The target is a DUF866-domain-containing protein with the sequence: MPILALQIKAELENITELIPADADHTWHFKVQCTKCREIDPNVITMNAIERAEMGSGRGEANLVMKCKFCKCEISADFVSKPVPYLIENNDKFATIATIECRGLELVGFEPRSGWTAKGAESGTVFEDIDLTDGDWADYDEKSQMPVGISNIESKFIKTK

The starting design is a 63-residue minibinder with the sequence: GQNEKREKIEKALEKFVKILEYKLREYKEAEANGMSEEEEEKFYERFIRILKNFFKRIKKILQ

Structure prediction before any mutation:
């Protein structure tokens, strides 16, 4: 069973600790079935709190569904809590989540909304960050500096 | 209410002005120190991002 690391690369301006605000954050993925190789045309959602039983009775996972095309059961499960993307990671790929996949590959990620971050020097908390367009900007009153997130890229890699 | 929207718009405008003033200073300092083509392109990209986010914030307040 491969465990995939979701990595992101983003340009950070005076911002650190970019992470989903809540444990029940809705993650948005593009999913490809490993049996029939079809990519689900819909963006698939999952969160780390909800668990569904697999049809085989072989346990639970955060996502359980059937491939829309070949009807094979596929599932995905978060391995650990999210890892914040830090200013030290600026403009470099870094892992923010790890997912164990059964019968599927994750081939895309959409950040959407629900993110928080902190001013890199001030510690000012920014909530309700929406990254749907891949860009966000604000002003840090404490540090008297602009803050921003831009040019978000993502990829999945297999972990050892 | 209408008063709440006005206050939110005023605050968004104040932040927008502060961001622009900061970026103008940053641009002038970079120019004085010999701004590279790559640095100049980054200034333009960040400026466009600032505009986009300001309009997005205004639209959200008005909805």

The site is an acidic surface of strands and adjoining loops. Binder helix 1 lies against target Tyr139, Met145 and Pro146, with lysines reaching target Glu13, Asp138 and Glu141. Helix 2 covers target Trp136, Ala137 and Ser150 and pairs basic side chains with target Asp133, Asp135 and Asp138. All structures and binding effects are computed, not measured. Each mutant is built on and compared with the reference, the best design up to that point.

## Mutant 1

The binder with p.Ile19Val/p.Tyr22His/p.Lys23Glu/p.Glu26Tyr is predicted to underperform the reference. Binder His22 still rests on target Met145 and Pro146, but the shorter Val19 no longer reaches target Asp138. At binder position 23, a salt bridge to target Glu13 becomes a meeting of like charges. This may outweigh the removal of a similar repulsion at position 26, although the effects are not separated.

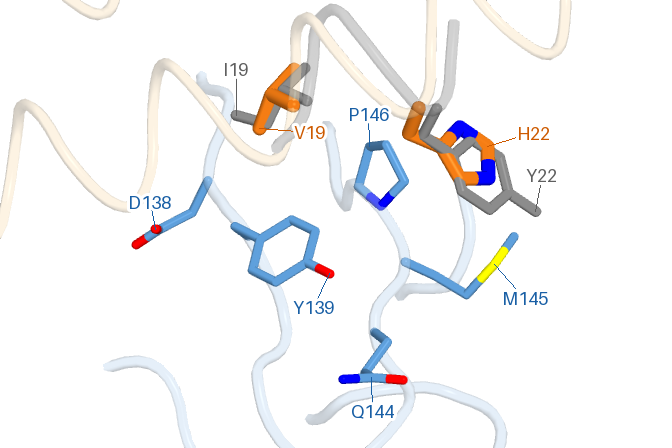
Mutations p.Tyr22His/p.Ile19Val near target Tyr139, Met145 and Pro146, with old side chains gray, new ones orange and target residues blue. These views use one predicted model apiece and draw its polar contacts as dashes; the discussion ignores those that don't recur across predictions.

## Mutant 2

For the p.Lys15Leu/p.Tyr22Phe/p.Glu26Val/p.Arg57Ala variant, modelled binding is far worse, and no reliable binding mode emerges. In the reference, binder Lys15 and Arg57 converge on target Asp138 from different helices, and Arg57 also hydrogen-bonds to the backbone of target Ala137. Leucine and alanine can do neither, which plausibly leaves the carboxylate uncompensated.

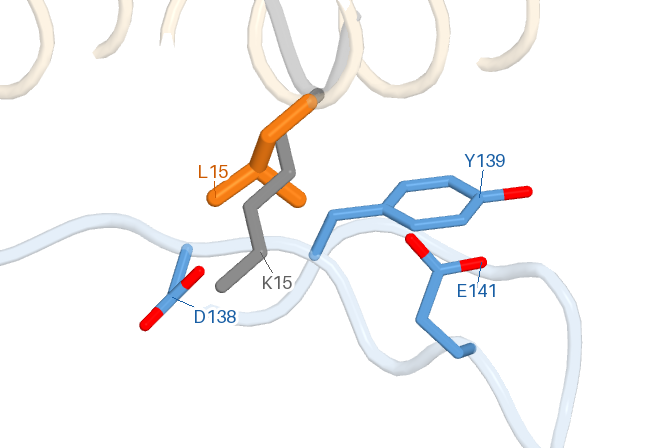
Mutation p.Lys15Leu, overlaid on the reference pose, near target Asp138, Tyr139 and Glu141.

## Mutant 3

After p.Glu26Asp/p.Arg49Glu/p.Lys52Leu/p.Lys56Arg, the predicted affinity is much lower. The binder cannot be placed with confidence, so only the old contacts offer clues. Binder Arg49 lies against target Asp135, with which binder Lys52 forms a salt bridge. Removing both positive charges and adding a negative one probably makes this patch repulsive.

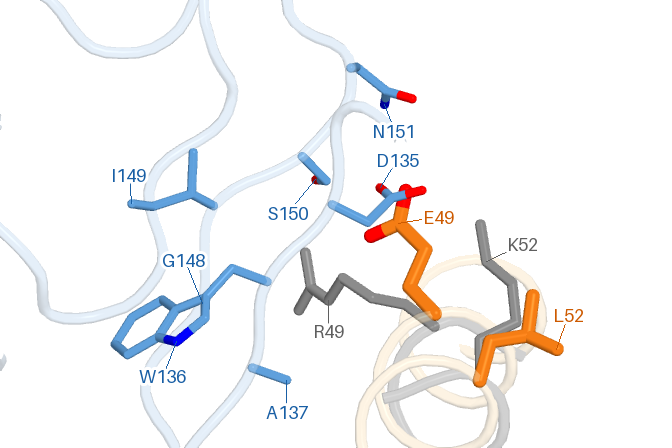
Mutations p.Arg49Glu/p.Lys52Leu, overlaid on the reference pose, near target Asp135 and Ser150.

## Mutant 4

The combination p.Lys15Glu/p.Lys18Arg/p.Glu45Asp/p.Arg57Gln is expected to weaken the complex greatly, and its geometry is uncertain. Binder positions 18 and 45 keep their charges, whereas positions 15 and 57, formerly paired with target Asp138, become acidic and neutral respectively. As in mutant 2, suspicion falls on the loss of positive charge around that aspartate.

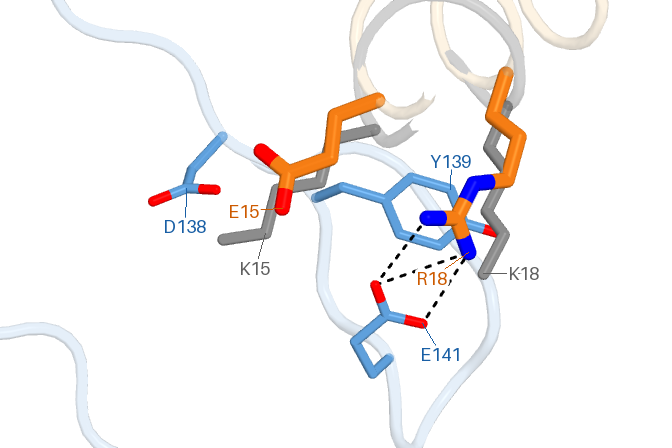
Mutations p.Lys15Glu/p.Lys18Arg near target Asp138, Tyr139 and Glu141.

## Mutant 5

On its own, p.Arg49Asp is computed to be highly unfavorable, leaving no dependable pose. Binder Arg49 extends along target Asp135 and Ser150 and hydrogen-bonds to the serine. Aspartate is probably too short to reproduce these contacts and brings negative charge to an acidic surface. A change at this position alone is enough to disrupt the modelled complex.

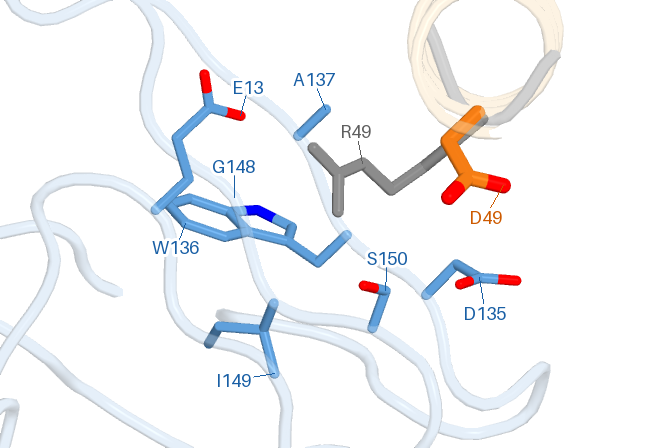
Mutation p.Arg49Asp, overlaid on the reference pose, near target Glu13, Asp135 and Ser150.

## Mutant 6

Should the binder carry p.Tyr22Glu, its affinity is predicted to fall. The ring of binder Tyr22 covers target Met145 and Pro146, while glutamate retains only the proline. A carboxylate seems a poor substitute for a broad aromatic face on this nonpolar patch.

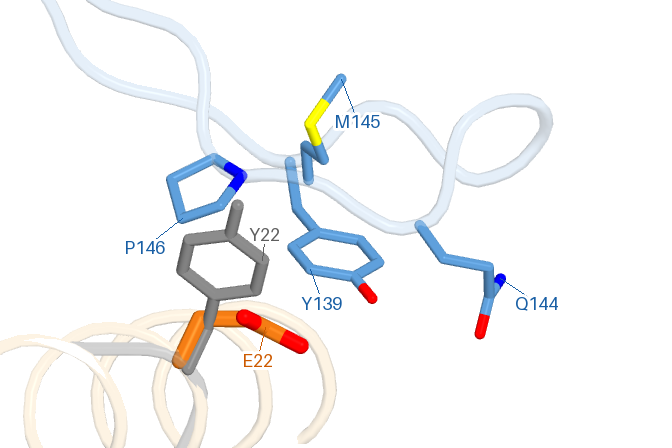
Mutation p.Tyr22Glu near target Met145 and Pro146.

## Mutant 7

The binder with p.Lys11Asp is predicted to outbind the reference. Neither residue at binder position 11 touches the target consistently, so the contacts do not explain the gain. An altered charge balance within helix 1 is one possibility. This mutant replaces the starting design as the reference.

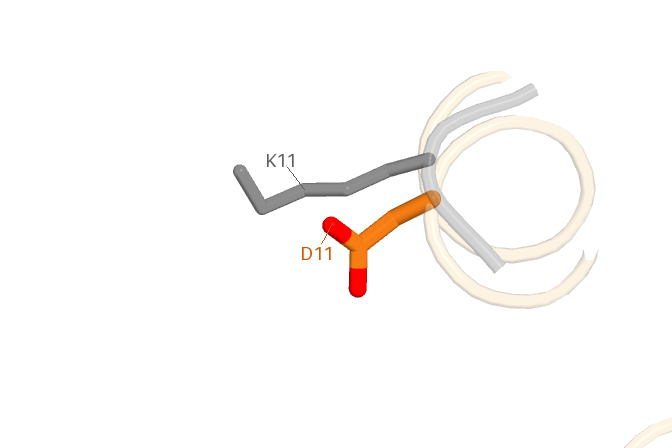
Mutation p.Lys11Asp, with no target residue close enough to be drawn.

## Mutant 8

For the p.Tyr22Arg variant, computed binding is far worse, with no well-defined placement on the target. Although the site is acidic overall, binder Tyr22 sits on the nonpolar target residues Met145 and Pro146. Both signs of charge fare poorly here, suggesting that local hydrophobic packing matters more than the net charge of the site.

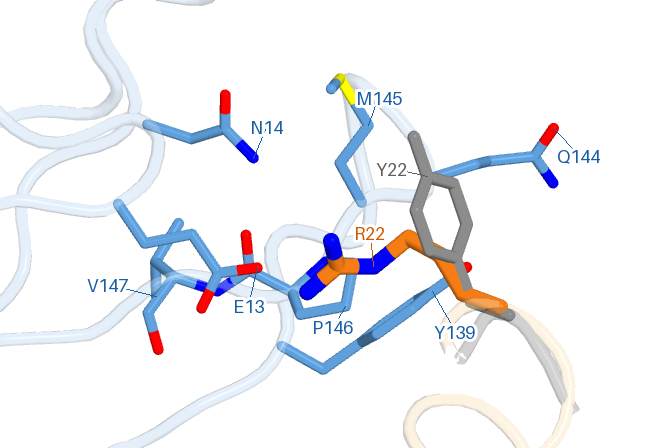
Mutation p.Tyr22Arg, overlaid on the reference pose, near target Glu13, Met145 and Pro146.

## Mutant 9

After p.Ile19Thr/p.Tyr22Phe/p.Arg49Lys/p.Arg57Met, the predicted affinity is about the same. Binder Phe22 preserves the packing on target Met145 and Pro146, and binder Lys49 keeps a salt bridge to target Asp135 while adding a hydrogen bond to target Asn151. Binder Thr19, however, loses target Tyr139, and Met57 gives up the bridge to target Asp138, merely grazing target Ala137. Gains and losses may cancel, and the mutations are not carried forward.

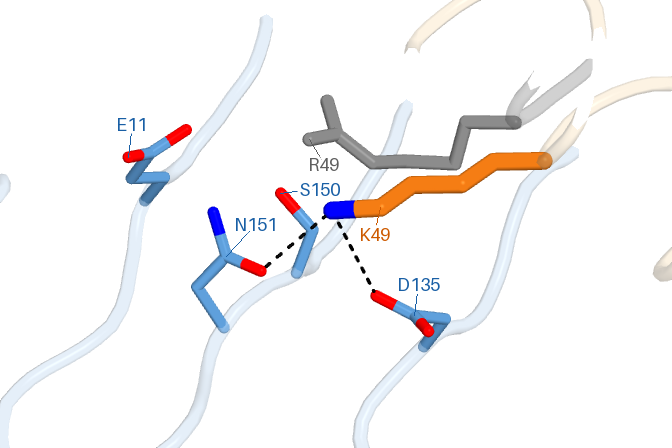
Mutation p.Arg49Lys near target Asp135, Ser150 and Asn151.

## Mutant 10

The set p.Lys15Asn/p.Tyr22Ile/p.Arg46Lys/p.Asn53Trp is expected to weaken the complex severely, and it yields no trustworthy pose. The binder loses the Lys15 charge facing target Asp138 and the ring over target Met145. It also gains a bulky indole where its Asn53 meets target Trp136 and Ala137. Any of these could contribute; the change at binder Arg46, paired with target Glu11, at least conserves charge.

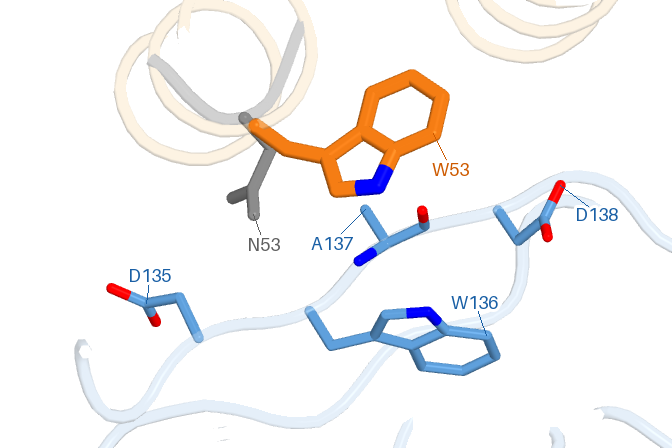
Mutation p.Asn53Trp, overlaid on the reference pose, near target Trp136 and Ala137.

## Mutant 11

The predicted effect of p.Phe16Leu on binding is favorable. Binder position 16 makes no lasting target contact before or after, but helix 2 contacts shift: binder Phe54 replaces Asn53 against target Ala137, and binder Lys56 loses a hydrogen bond to the backbone of target Asp135. The smaller leucine may act indirectly, by changing how the helices settle together. This mutant becomes the reference.

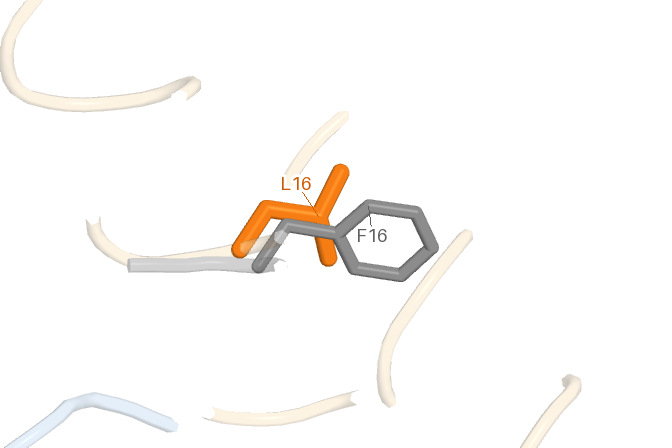
Mutation p.Phe16Leu, with no target residue near enough to appear.

## Mutant 12

Should the binder carry p.Arg57Asn, its affinity is expected to drop. Binder Arg57 engages the backbone of target Ala137 and the carboxylate of target Asp138, and the short, neutral asparagine holds neither. Binder Asn53 takes over from Phe54 at target Ala137 and hydrogen-bonds to its backbone, apparently without making up the loss. Since mutant 9 tolerates methionine at position 57, the need for arginine may depend on the replacement and its context.

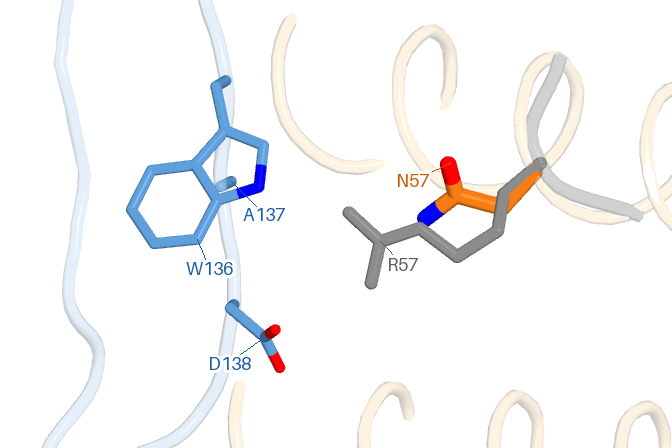
Mutation p.Arg57Asn near target Trp136, Ala137 and Asp138.

## Mutant 13

The binder with p.Lys18Asn/p.Ile19Ser/p.Lys23Tyr/p.Asn53Ala outbinds the reference in the prediction. Binder Tyr23 stays on target Pro146 and exchanges a salt bridge to target Glu13 for a hydrogen bond, while binder Ala53 rests on target Ala137 rather than Trp136. Binder Asn18 loses the bridge to target Glu141, and binder Ser19 touches only target Pro146.

Elsewhere, binder Glu26 is no longer close to target Glu13, and binder Arg46 shifts from target Glu11 to Glu13, although binder Asp11 and Glu45 now approach target carboxylates. Tyrosine plausibly suits a boundary between polar and nonpolar surface, and smaller side chains may ease the fit, but credit belongs to the set. All four mutations enter the reference.

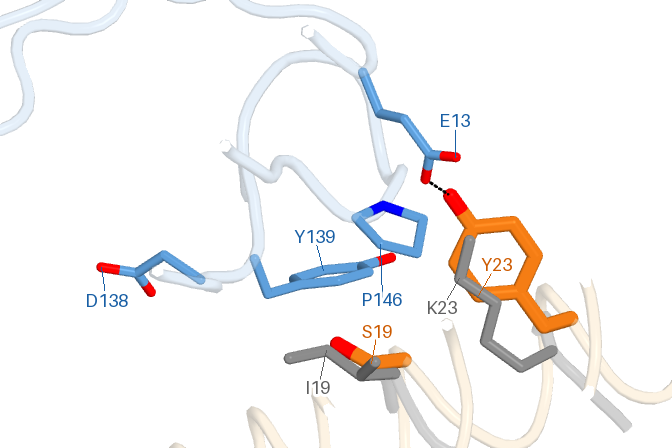
Mutations p.Ile19Ser/p.Lys23Tyr near target Glu13, Tyr139 and Pro146.

## Mutant 14

For the p.Lys15Met/p.Tyr23Phe/p.Lys42Gln/p.Arg49Val variant, predicted binding is far worse, and no convincing complex is modelled. The mutations remove the charges with which binder Lys15, Lys42 and Arg49 pair with target Asp138, Glu11 and Glu13, respectively. The binder's Tyr23 hydroxyl, also directed at target Glu13, disappears too. This broad loss of polar complementarity is the likely cause.

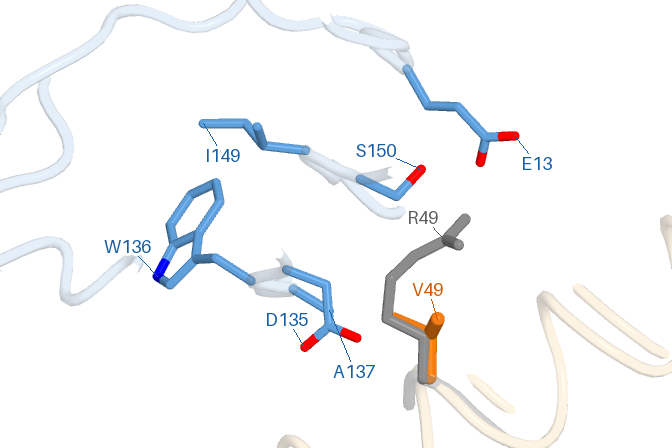
Mutation p.Arg49Val, overlaid on the reference pose, near target Glu13, Asp135, Trp136 and Ser150.

## Mutant 15

After p.Asn18Lys, the computed affinity is essentially unchanged. The restored binder lysine stays on target Tyr139 and regains its salt bridge to target Glu141, which no longer lies close to binder Asp11. An ion pair with a loop residue may barely repay the cost of shedding water and restricting motion. The reference keeps Asn18.

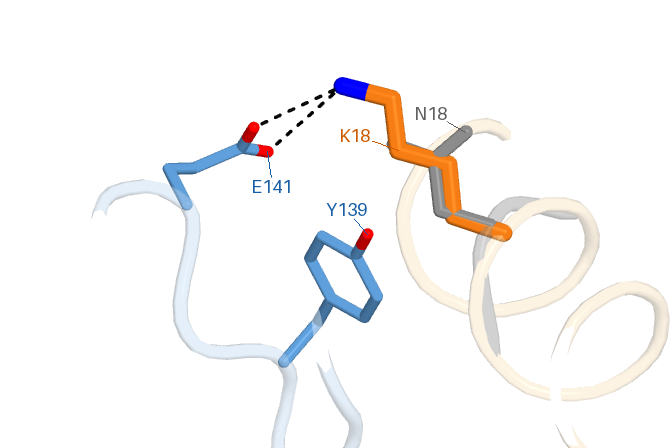
Mutation p.Asn18Lys near target Tyr139 and Glu141.

## Mutant 16

The mutation p.Ala53Trp is expected to weaken the complex greatly. Binder Ala53 touches only target Ala137, whereas tryptophan extends to target Asp138 and Tyr139 and hydrogen-bonds to the aspartate. Meanwhile, binder Lys15 switches its salt bridge from target Asp138 to Glu141, binder Arg49 leaves target Trp136, and binder Lys56 loses target Asp133. The indole appears to gain its contacts by displacing more valuable ones.

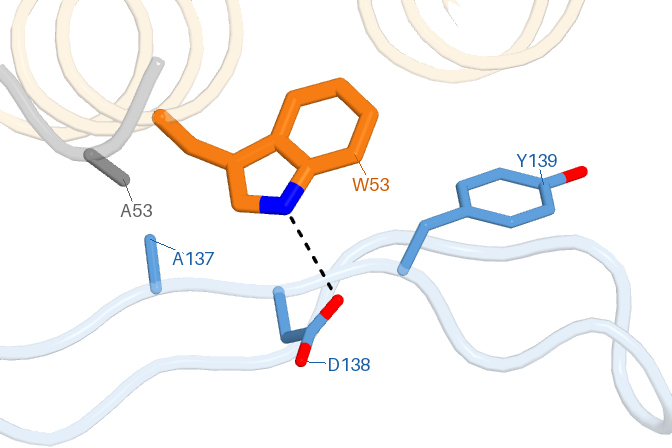
Mutation p.Ala53Trp near target Ala137, Asp138 and Tyr139.

## Mutant 17

The combination p.Ser19Gly/p.Lys42Asp/p.Arg49Leu/p.Lys52Gly is modelled as strongly unfavorable, with the binder's placement unresolved. Binder Lys42, Arg49 and Lys52 supply salt bridges to target Glu11, Glu13 and Asp135, which none of the replacements can form. The glycines may also destabilize the helices, so lost charge and lost structure cannot be distinguished.

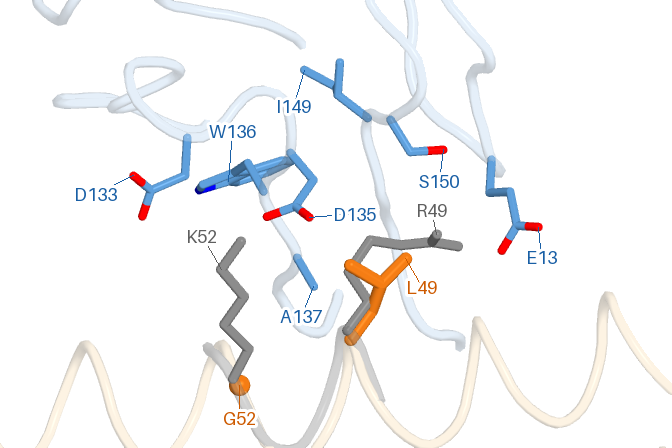
Mutations p.Arg49Leu/p.Lys52Gly, overlaid on the reference pose, near target Glu13, Asp135 and Ser150.

## Mutant 18

Should the binder carry p.Lys52Arg, its affinity is predicted to hold roughly steady. Binder Arg52 keeps the salt bridge to target Asp135 and adds packing against it, without evident benefit. Either basic residue seems adequate, and the reference retains lysine.

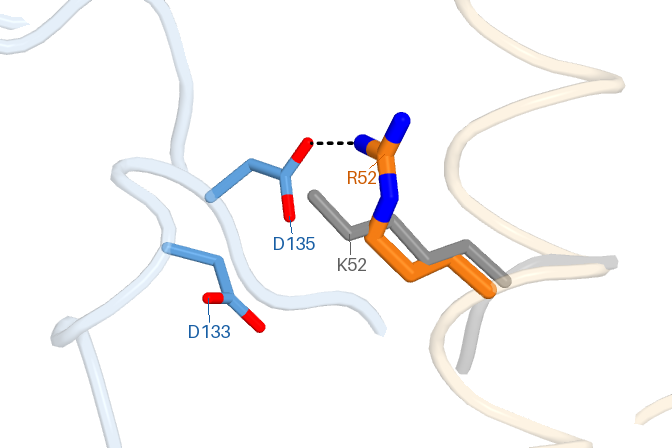
Mutation p.Lys52Arg near target Asp133 and Asp135.

## The resulting design and the target's preferences

The best design is mutant 13, which carries p.Lys11Asp/p.Phe16Leu/p.Lys18Asn/p.Ile19Ser/p.Lys23Tyr/p.Asn53Ala relative to the start and is predicted to bind far better, with a confidently modelled interface.

Its sequence is: GQNEKREKIEDALEKLVNSLEYYLREYKEAEANGMSEEEEEKFYERFIRILKAFFKRIKKILQ

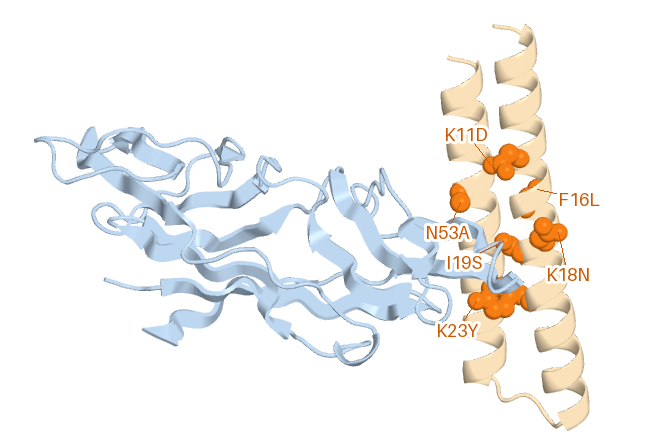
The final complex, with the target pale blue, the binder pale orange and side chains that differ from the start as orange spheres.

The predictions favor a binder that meets the target's carboxylates with long, basic side chains. Binder position 49, beside target Glu13, Asp135 and Ser150, is the clearest case: aspartate alone is very damaging, and only the combination containing lysine tolerates the loss of arginine. Binder Arg57 is preferred to asparagine at target Ala137 and Asp138, while position 52 accepts lysine or arginine opposite target Asp135. Binder Lys15 also appears worth keeping, since every mutant lacking it fares far worse, though none changes it alone.

Over target Met145 and Pro146, the predictions favor an aromatic residue at binder position 22, either tyrosine or possibly phenylalanine. Binder Tyr23, spanning target Pro146 and Glu13, and the small Ser19 and Ala53 are supported as a group, while position 18 accepts asparagine or lysine. Binder Asp11 and Leu16 each improve predicted binding without a favorable target contact of their own. The changes to avoid are acidic or aliphatic residues at binder position 49, either charge at 22, tryptophan-sized bulk at 53, and the removal of several basic partners of the acidic surface at once.